Sequence changes in a nanobody modelled against protein-L-isoaspartate O-methyltransferase

The target is protein-L-isoaspartate O-methyltransferase from Alphaproteobacteria, an enzyme of a family that helps repair proteins damaged at aspartate and asparagine residues. The binder is a nanobody of 126 residues, and both chains are numbered sequentially from the first residue shown. Every structure and every binding effect described here is computed, not measured, so each stands as a prediction, and whether any of these designs really binds is unknown.

Target sequence: MDYDFQRKNMVDCQLKPNKVVDEKIIEAFLNVPREIFVNKNKISQSYIDDTLNLNKNRYLINPMIIAKMIQALNIKENHTILTLGSGIGYTSIILSHLCNTVIGIESIKSFYDFSSDILAQLDVNNVVIIKEKIENGYPDQQPYDSIIIEGGVNKVPLEILNQLSENGSLVAIEIDKNNIGKAVLYNNHKSGLIKNYLFDAYIPLFDGFKNKVLFEL

Starting nanobody sequence: EVQLLESGGGLVQAGDSLRLSCAASGRNFSTAAMGWFRQAPGKEREFVAAIRGISRGTYYADSVKGRFTISRDNAKNTVYLQMNSLKPEDTAIYYCAANNGIVYLELDLEDTYDYWGQGTQVTVSS

In silico complex, binder last:
Amino acid sequence: MDYDFQRKNMVDCQLKPNKVVDEKIIEAFLNVPREIFVNKNKISQSYIDDTLNLNKNRYLINPMIIAKMIQALNIKENHTILTLGSGIGYTSIILSHLCNTVIGIESIKSFYDFSSDILAQLDVNNVVIIKEKIENGYPDQQPYDSIIIEGGVNKVPLEILNQLSENGSLVAIEIDKNNIGKAVLYNNHKSGLIKNYLFDAYIPLFDGFKNKVLFEL
Amino acid sequence: EVQLLESGGGLVQAGDSLRLSCAASGRNFSTAAMGWFRQAPGKEREFVAAIRGISRGTYYADSVKGRFTISRDNAKNTVYLQMNSLKPEDTAIYYCAANNGIVYLELDLEDTYDYWGQGTQVTVSS
């Protein structure tokens, strides 16, 4: 199976047609072998235009969705990025090509262990995965130039938004009571938080955010 | 030539403990996942335990969780299975397995392992 060809085809047929046009982002997706993040028995599905189930409510996000979320953040090389629910590390390693430092928060032991091994295997030096609860962000190293939530949420908690630097951005998929998902971008503007709709998208709800959403309004 | 050589099997009573060893030779497995599978008479081979090479993360089948412990000694190129509180249903041939260094998310699938031992018999009498 020629995965280099399939990866190029993912960029040409999934990303570019959906307005992922930033050359640095395209190059990052070409440089990260998505197939190593997929179990051997599912490896032929690595580059499908869909979200892959990893186990119990965790997912390898659709390439087009995650690429559009990353592009919306307008990441710069000197930026520090927080990822919440870093999972198996695919998004974190994509981001490592775009910025100075990635801090990833993952609560599931098996995903944390896997991502630690894969970072070492790929010799990725600017990503740190931390095993912690995801619903509080990571205040110890705030502020962040960008925050990405790697799963669906009902609403992004203000506590996490307050960890953004001035002019920092957070991207997430917000899921309403009817299971309708929208990608949204929060910008920490000097005059206040600004929220913008980006595109329609669905990712199943994160277990870690379900209970917290009830009282953050 | 790569070889995995299991040892430490035998006949024991219910409630007893055993420690299995798997000595690997022919290459260094310090960064590779290693694991144990077992096959009872008339049954398909099933996952028991695995350990990652770099992070040393451990994984267990539900039927053995809390009773069995997998560990490794990379200086000896060896993986161990400490089996406590043994039950008659633990009776099986136990196989050591190692992969070729590729990092997989799920380590309970036989297809993720490239090298296999010949197995060692564990028999637990009631």
């Amino acid at each position: 199976m020629d995965y280099d060809f399939q990866r190029k085809n993912m960029v040409d047929c999934q990303l570019k047609p959906n307005k992922v046009v930033d050359e640095k982002i395209i190059e990052a997706f070409l440089n990260v072998p998505r197939e190593i993040f997929v179990n051997k028995n599912k490896i032929s599905q690595s580059y499908i235009d869909d979200t892959l189930n990893l186990n119990k409510n965790r997912y390898l996000i659709n390439p087009m969705i995650i690429a559009k979320m990353i592009q919306a953040l307008n990441i710069k090389e000197n930026h520090t990025i927080l990822t919440l629910g870093s999972g198996i590390g695919y998004t974190s390693i994509i981001l490592s090509h775009l910025c100075n430092t990635v801090i990833g928060i993952e609560s599931i032991k098996s995903f944390y262990d896997f991502s630690s091994d894969i970072l070492a295997q790929l010799d990725v030096n600017n990503v740190v995965i931390i095993k912690e609860k995801i619903e509080n962000g990571y205040p110890d190293q705030q502020p962040y130039d960008s925050i990405i939530i790697e799963g669906g949420v009902n609403k992004v908690p203000l506590e996490i938004l307050n960890q953004l630097s001035e002019n920092g951005s957070l991207v997430a998929i917000e899921i309403d009571k009817n299971n309708i998902g929208k990608a949204v971008l929060y910008n920490n503007h000097k005059s206040g938080l600004i929220k913008n709709y980006l595109f329609d998208a669905y990712i199943p709800l994160f277990d870690g955010f379900k209970n917290k959403v009830l009282f953050e309004l | 030539e790569v070889q995995l050589l299991e040892s430490g099997g035998g006949l024991v009573q219910a409630g007893d403990s055993l420690r299995l060893s798997c000595a690997a030779s022919g290459r260094n497995f310090s960064t590779a996942a290693m694991g144990w599978f077992r096959q009872a008479p008339g049954k398909e081979r099933e996952f028991v335990a695995a350990i990652r090479g770099i992070s040393r993360g451990t994984y267990y089948a539900d039927s053995v969780k809390g009773r069995f412990t997998i560990s490794r000694d990379n200086a000896k190129n060896t993986v161990y299975l400490q089996m406590n509180s043994l039950k008659p249903e633990d009776t099986a041939i136990y196989y050591c397995a190692a992969n070729n260094g590729i990092v997989y998310l799920e380590l309970d699938l036989e297809d993720t392992y490239d090298y296999w031992g010949q197995g060692t018999q564990v028999t637990v009498s009631s």

In the starting model, the nanobody reaches the target through two of its loops, CDR2 and CDR3. CDR2 lies along a target helix that includes K109, S110, D113, D117 and A120. There, binder R52 packs against D113, F114 and D117, I54 sits on A120, S55 hydrogen-bonds to D113 and D117, and Y59 packs on S110 and hydrogen-bonds to D113. CDR3 extends from the same helix to a neighboring loop. Its V103 rests on F114, D117, I118 and Q121, while L105 enters a greasy patch made by L54, I88, F111 and F114. Further along CDR3, Y104 packs on K40, E106 hydrogen-bonds to N39, and the backbone of D111 hydrogen-bonds to K40. This starting design serves as the first template, and a variant replaces it only when its predicted binding is better.

The first variant carries the mutation V103Y, in CDR3. Predicted binding is reduced, and the template is unchanged. In the template, V103 packs on target residues F114, D117, I118 and Q121, and its backbone hydrogen-bonds to Q121. The model gives no dependable placement for the tyrosine, so its contacts cannot be read. A likely reason for the loss is size: the aromatic ring is much bulkier than valine and may not fit where the smaller side chain does.

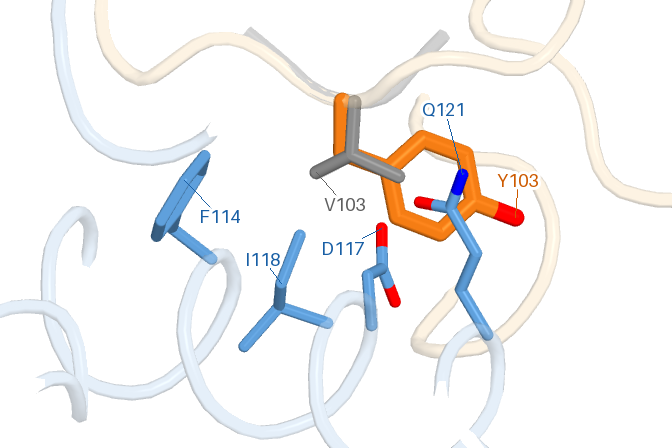
Close-up of V103Y, with the old side chain in gray, the new one in orange, and target residues F114, D117, I118 and Q121 in blue. These views use one predicted model apiece and draw its polar contacts as dashes; only those that persist from model to model count as bonds in the text.

The next variant tests L105D, also in CDR3. Its predicted affinity is lower than that of the template, which stays in place. L105 packs on L54, I88, F111 and F114 of the target, an almost entirely hydrophobic setting. No reliable position emerges for the aspartate. The result probably reflects the cost of placing a negative charge among greasy side chains that offer it no partner.

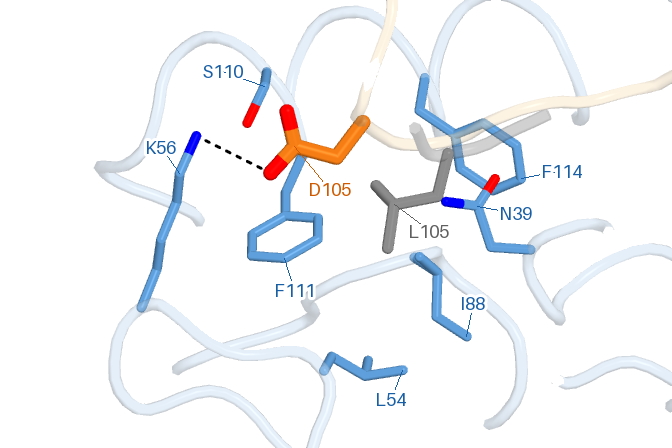
Close-up of L105D, with target residues N39, L54, K56, I88, S110, F111 and F114.

In CDR2, the mutation G57D is predicted to have a strongly negative effect, and the template is retained. G57 makes only slight contact with target residues K109 and D113, so little direct packing is at stake. The modelled position of the new aspartate is too uncertain to interpret. One plausible cause is repulsion between its negative charge and that of D113 nearby, which the neighboring K109 does not appear to offset.

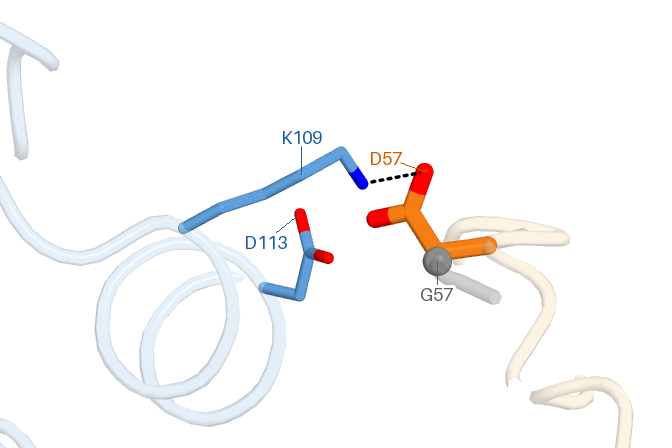
Close-up of G57D, with target residues K109 and D113.

Y104R alters a CDR3 residue that faces the target loop. Predicted binding is improved, and this variant becomes the template. Y104 packs on K40 of the target, and R104 does the same, although it brings a second positive charge close to the lysine. Elsewhere, I54 now also packs on D117 and the backbone of T58 gains a hydrogen bond to K109, while the side chain of S55 loses its bond to the backbone of D113. The contacts at position 104 do not explain the gain, since like charges would be expected to repel; the new CDR2 contacts may contribute.

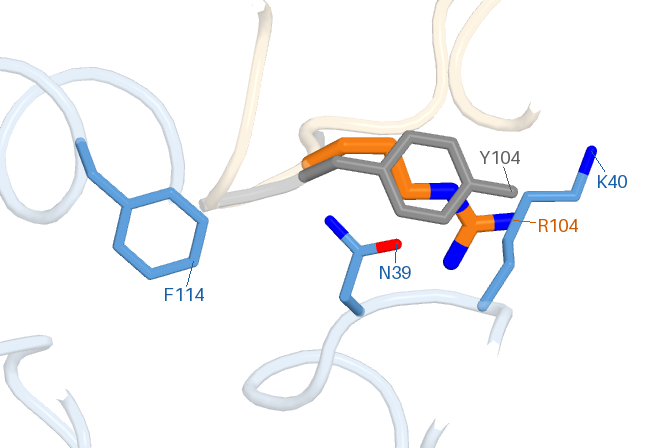
Close-up of Y104R, with target residues N39, K40 and F114.

With R104 in place, L105N returns to the hydrophobic patch. The variant is expected to be a weaker binder, so the template does not change. In the current template, L105 packs on I88, F111 and F114. N105 keeps the two phenylalanines but loses I88. Asparagine has no charge, yet it is still polar, and the likeliest explanation is that it gives up hydrophobic packing without finding a hydrogen bond in return.

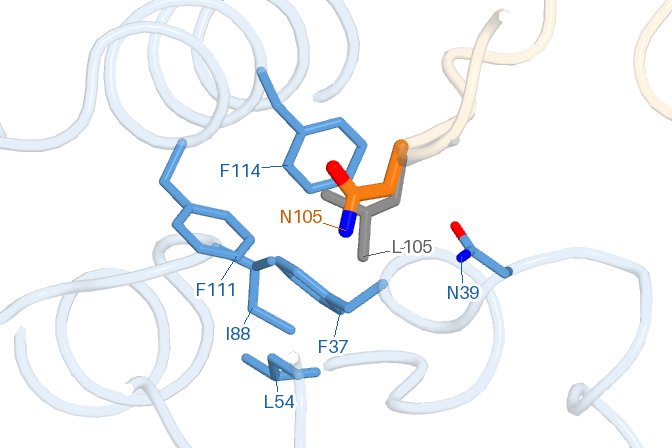
Close-up of L105N, with target residues F37, N39, L54, I88, F111 and F114.

V103W places the largest natural side chain at the CDR3 position already tested with tyrosine. Predicted binding is greatly reduced, and the template is kept. The valine still packs on F114, D117, I118 and Q121, with its backbone bonded to Q121. Tryptophan has no trustworthy modelled placement, so the fate of those contacts is unknown. As with tyrosine, too much bulk for the available space is the simplest inference.

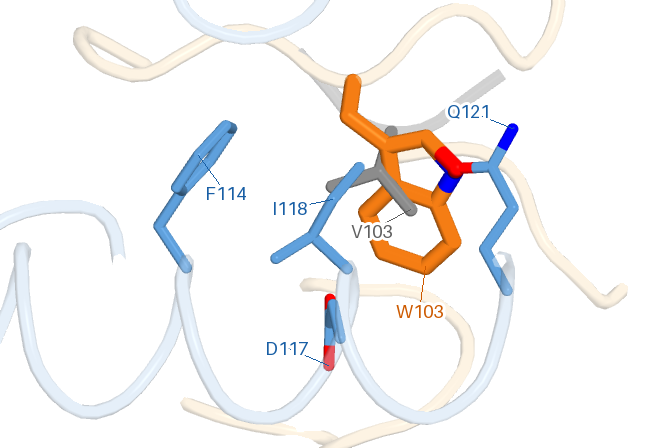
Close-up of V103W, with target residues F114, D117, I118 and Q121.

S55A removes a single hydroxyl group from CDR2, and the predicted loss of affinity is large. The template remains as it was. S55 forms two hydrogen bonds to D117 of the target, one from its backbone and one from its side chain. Alanine is similar in size but cannot make the side-chain bond. The model does not settle on a position for the variant, so whether the backbone bond survives is unclear, but the missing hydroxyl offers a reasonable explanation.

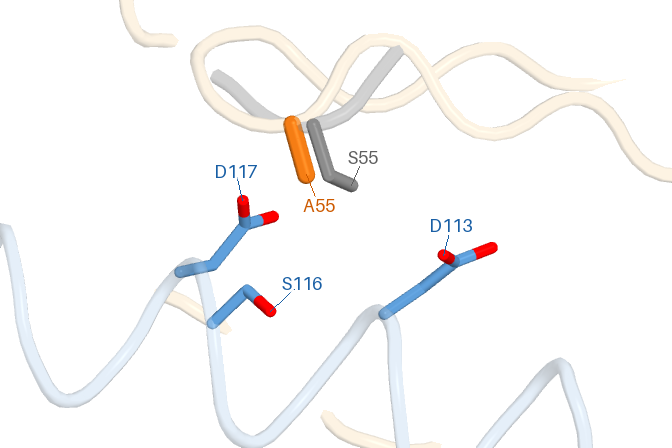
Close-up of S55A, with target residues D113, S116 and D117.

R52I, again in CDR2, gives a variant that is expected to be a much weaker binder; the template holds. R52 packs on D113, F114 and D117, so its positive charge lies close to two acidic target residues. The contacts of the isoleucine cannot be assigned with confidence. Isoleucine can offer hydrophobic surface to F114 but nothing to balance the two negative charges, and that loss of charge matching probably accounts for much of the effect.

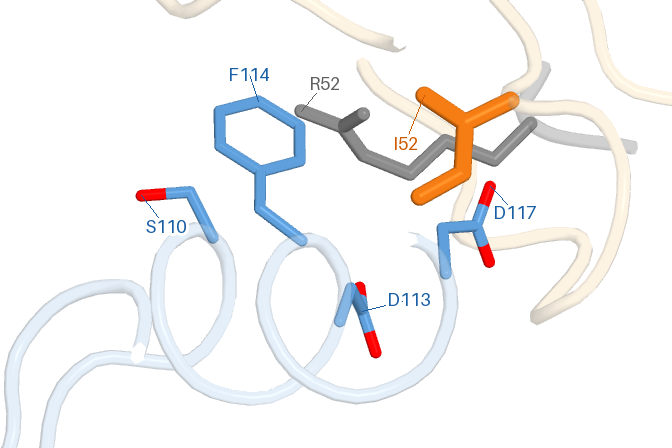
Close-up of R52I, with target residues S110, D113, F114 and D117.

L105S puts a small polar residue into the hydrophobic patch. The predicted effect is strongly negative, and the template is not replaced. Where L105 packs on I88, F111 and F114, the serine has no dependable modelled position. It is both smaller and more polar than leucine, so it would be expected to cover less of the greasy surface and leave its hydroxyl poorly matched.

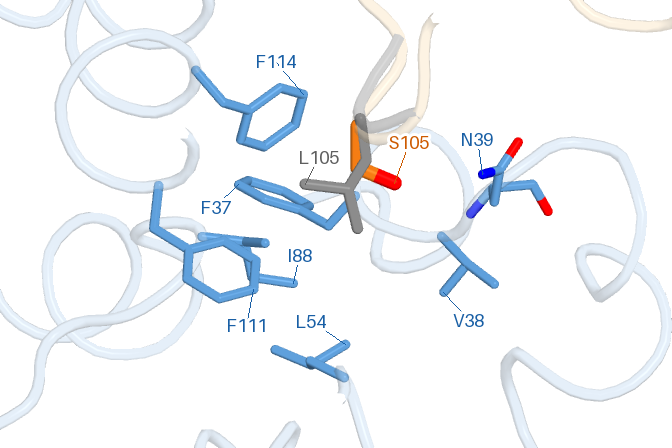
Close-up of L105S, with target residues F37, V38, N39, L54, I88, F111 and F114.

L109F exchanges one hydrophobic residue for a larger, aromatic one further along CDR3. Predicted binding is essentially unchanged, and the template is carried forward without the mutation. L109 has no lasting contact with the target in this template, and F109 only grazes N39. With so little contact before or after, a near-neutral result is unsurprising.

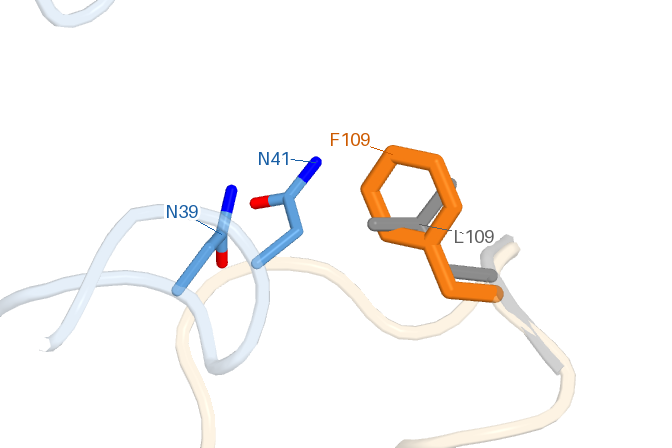
Close-up of L109F, with target residues N39 and N41.

R104T revisits the arginine introduced earlier in CDR3. Predicted affinity is lower, and the template keeps R104. The arginine packs on K40 of the target, whereas the threonine no longer does and makes only faint contact with F114. L105 gains packing on N39, but the backbone of D111 loses its hydrogen bond to K40. The shorter side chain probably cannot cover K40 as arginine does, and this appears to outweigh any relief from removing the like charge.

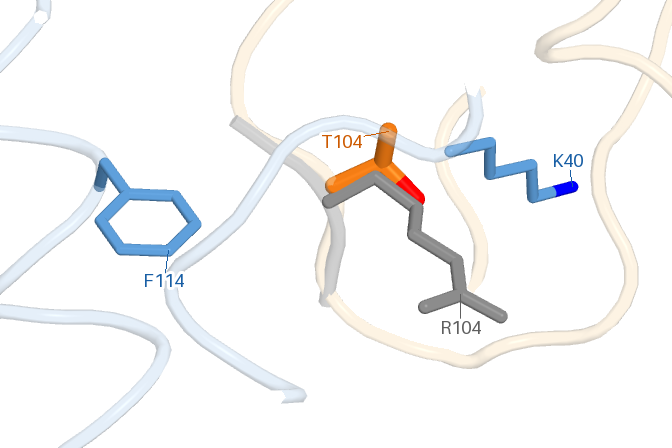
Close-up of R104T, with target residues K40 and F114.

S55R replaces the small CDR2 serine with a long, positively charged residue. Predicted binding is greatly reduced, and the template stands. The backbone bond to D117 survives, and R55 packs on S116 and D117, but the side-chain hydrogen bond of S55 is gone. Nearby, R52 no longer packs on D117 and I54 no longer packs on A120. A positive charge near D117 might seem favorable, so the likely problem is bulk that disturbs neighboring contacts.

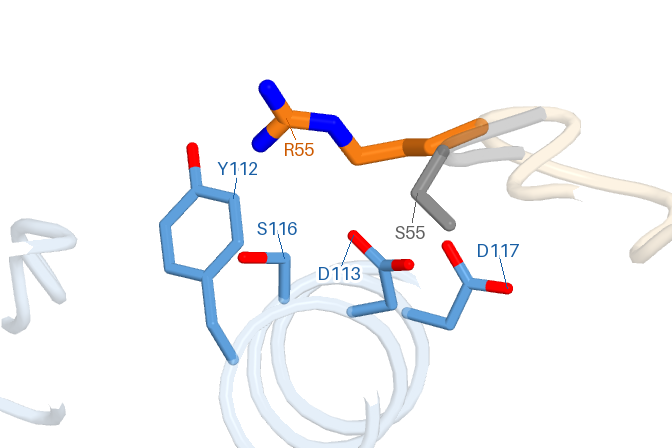
Close-up of S55R, with target residues Y112, D113, S116 and D117.

L105K introduces a positive charge at the hydrophobic CDR3 position. The variant is predicted to bind far more weakly, leaving the template unaltered. L105 packs on I88, F111 and F114; for the lysine, no placement is reliable enough to describe. Although lysine has a long aliphatic portion, its charged end would be poorly suited to this greasy surrounding, which is the most likely reason for the loss.

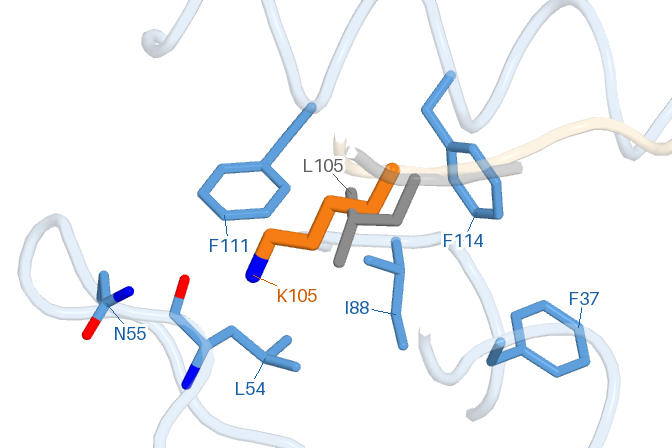
Close-up of L105K, with the variant laid onto the pose of the earlier design and target residues F37, L54, N55, I88, F111 and F114.

E106S shortens a CDR3 side chain and removes its negative charge. Predicted binding is improved, and the variant becomes the new template, now carrying R104 and S106. E106 packs on N39 of the target and hydrogen-bonds to it. S106 gives up the packing but keeps a side-chain hydrogen bond to N39 and adds one from its backbone. L109 also gains packing on N39. A small, uncharged polar residue seems to suit the neutral asparagine better than the larger, charged glutamate.

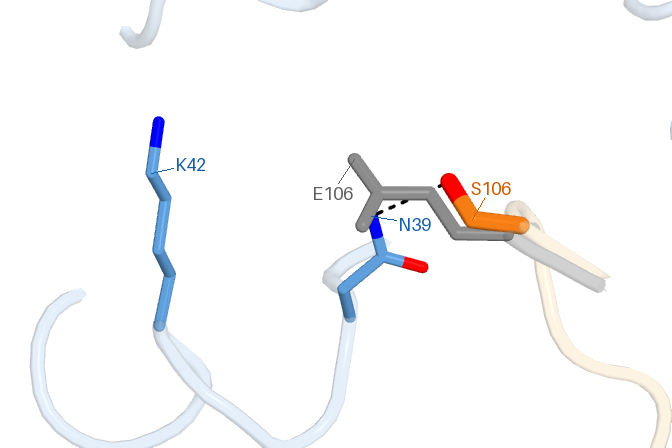
Close-up of E106S, with target residues N39 and K42.

V103I makes the most modest change tried at this CDR3 position, adding only a little hydrophobic bulk. Even so, predicted affinity is much lower, and the template is retained. I103 still packs on F114, D117, I118 and Q121, but the backbone hydrogen bond to Q121 is lost. L105 gains a backbone bond to N39, while L109 loses its packing there. The extra bulk may shift the loop enough to break the bond to Q121, though the contacts alone do not fully account for so large an effect.

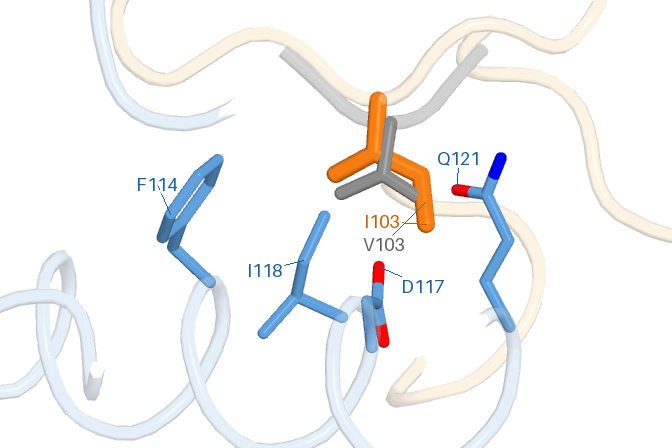
Close-up of V103I, with target residues F114, D117, I118 and Q121.

I102Q changes the CDR3 residue just before V103 from hydrophobic to polar. Predicted binding is improved, and the variant becomes the template. I102 has only slight contact with Q121 of the target. Q102 hydrogen-bonds to Q121 and also packs on I36. The gain is plausibly due to matching a polar target residue with a polar side chain that is long enough to pack as well.

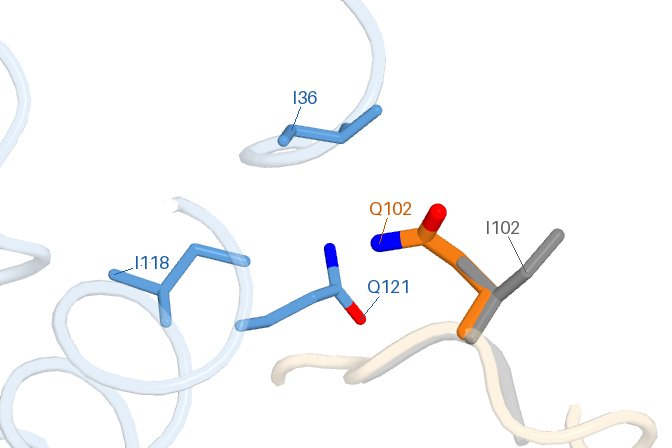
Close-up of I102Q, with target residues I36, I118 and Q121.

This variant is the best design overall. It combines Y104R, E106S and I102Q, and its predicted binding is far better than that of the starting nanobody. Its modelled interface is confident and keeps the original arrangement, with CDR2 along the helix and CDR3 reaching from the helix to the loop around N39 and K40. It also shows a salt bridge between binder D114 and target K40.

Final nanobody sequence: EVQLLESGGGLVQAGDSLRLSCAASGRNFSTAAMGWFRQAPGKEREFVAAIRGISRGTYYADSVKGRFTISRDNAKNTVYLQMNSLKPEDTAIYYCAANNGQVRLSLDLEDTYDYWGQGTQVTVSS

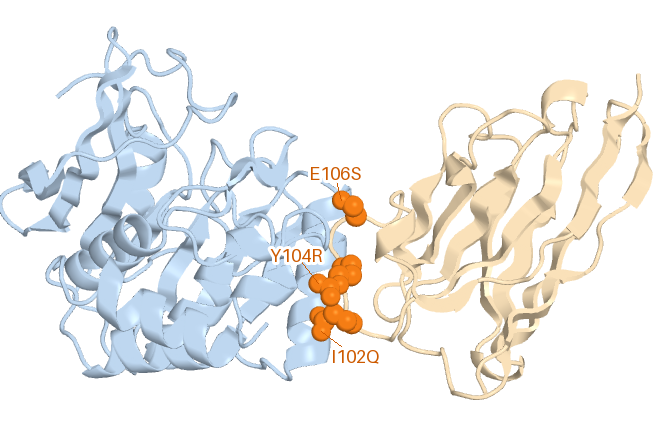
The whole final complex, with the target in pale blue, the binder in pale orange, and the side chains that differ from the start shown as orange spheres.

Taken together, the predictions favor a binder that matches three different surfaces on this target. Along the acidic stretch of the helix, position 52 favors arginine near D113 and D117 over isoleucine. Position 55 favors serine, which is small and can hydrogen-bond to D117; both alanine, which lacks the hydroxyl, and arginine, which is much larger, are predicted to be far worse. Position 57 is best left as glycine rather than given a negative charge near D113.

At the hydrophobic patch of I88, F111 and F114, position 105 favors leucine. Aspartate, asparagine, serine and lysine are all predicted to weaken binding, so polar and charged side chains are best avoided there; other hydrophobic residues remain untested. Position 103 favors valine, with isoleucine, tyrosine and tryptophan all predicted to be worse, which points to a tight limit on size.

Around the polar edge, position 102 favors glutamine, which can bond to Q121, and position 106 favors serine over glutamate beside N39. Position 104 favors arginine over both tyrosine and threonine, even though K40 carries the same charge; the reason is uncertain, and this should not be read as a general rule for pairing like charges. Position 109 tolerates either leucine or phenylalanine, at least in the template where the swap was tested. For this target, the predictions favor keeping the charged, hydrophobic and polar contacts each in their own place, and avoiding added bulk where the fit is already close.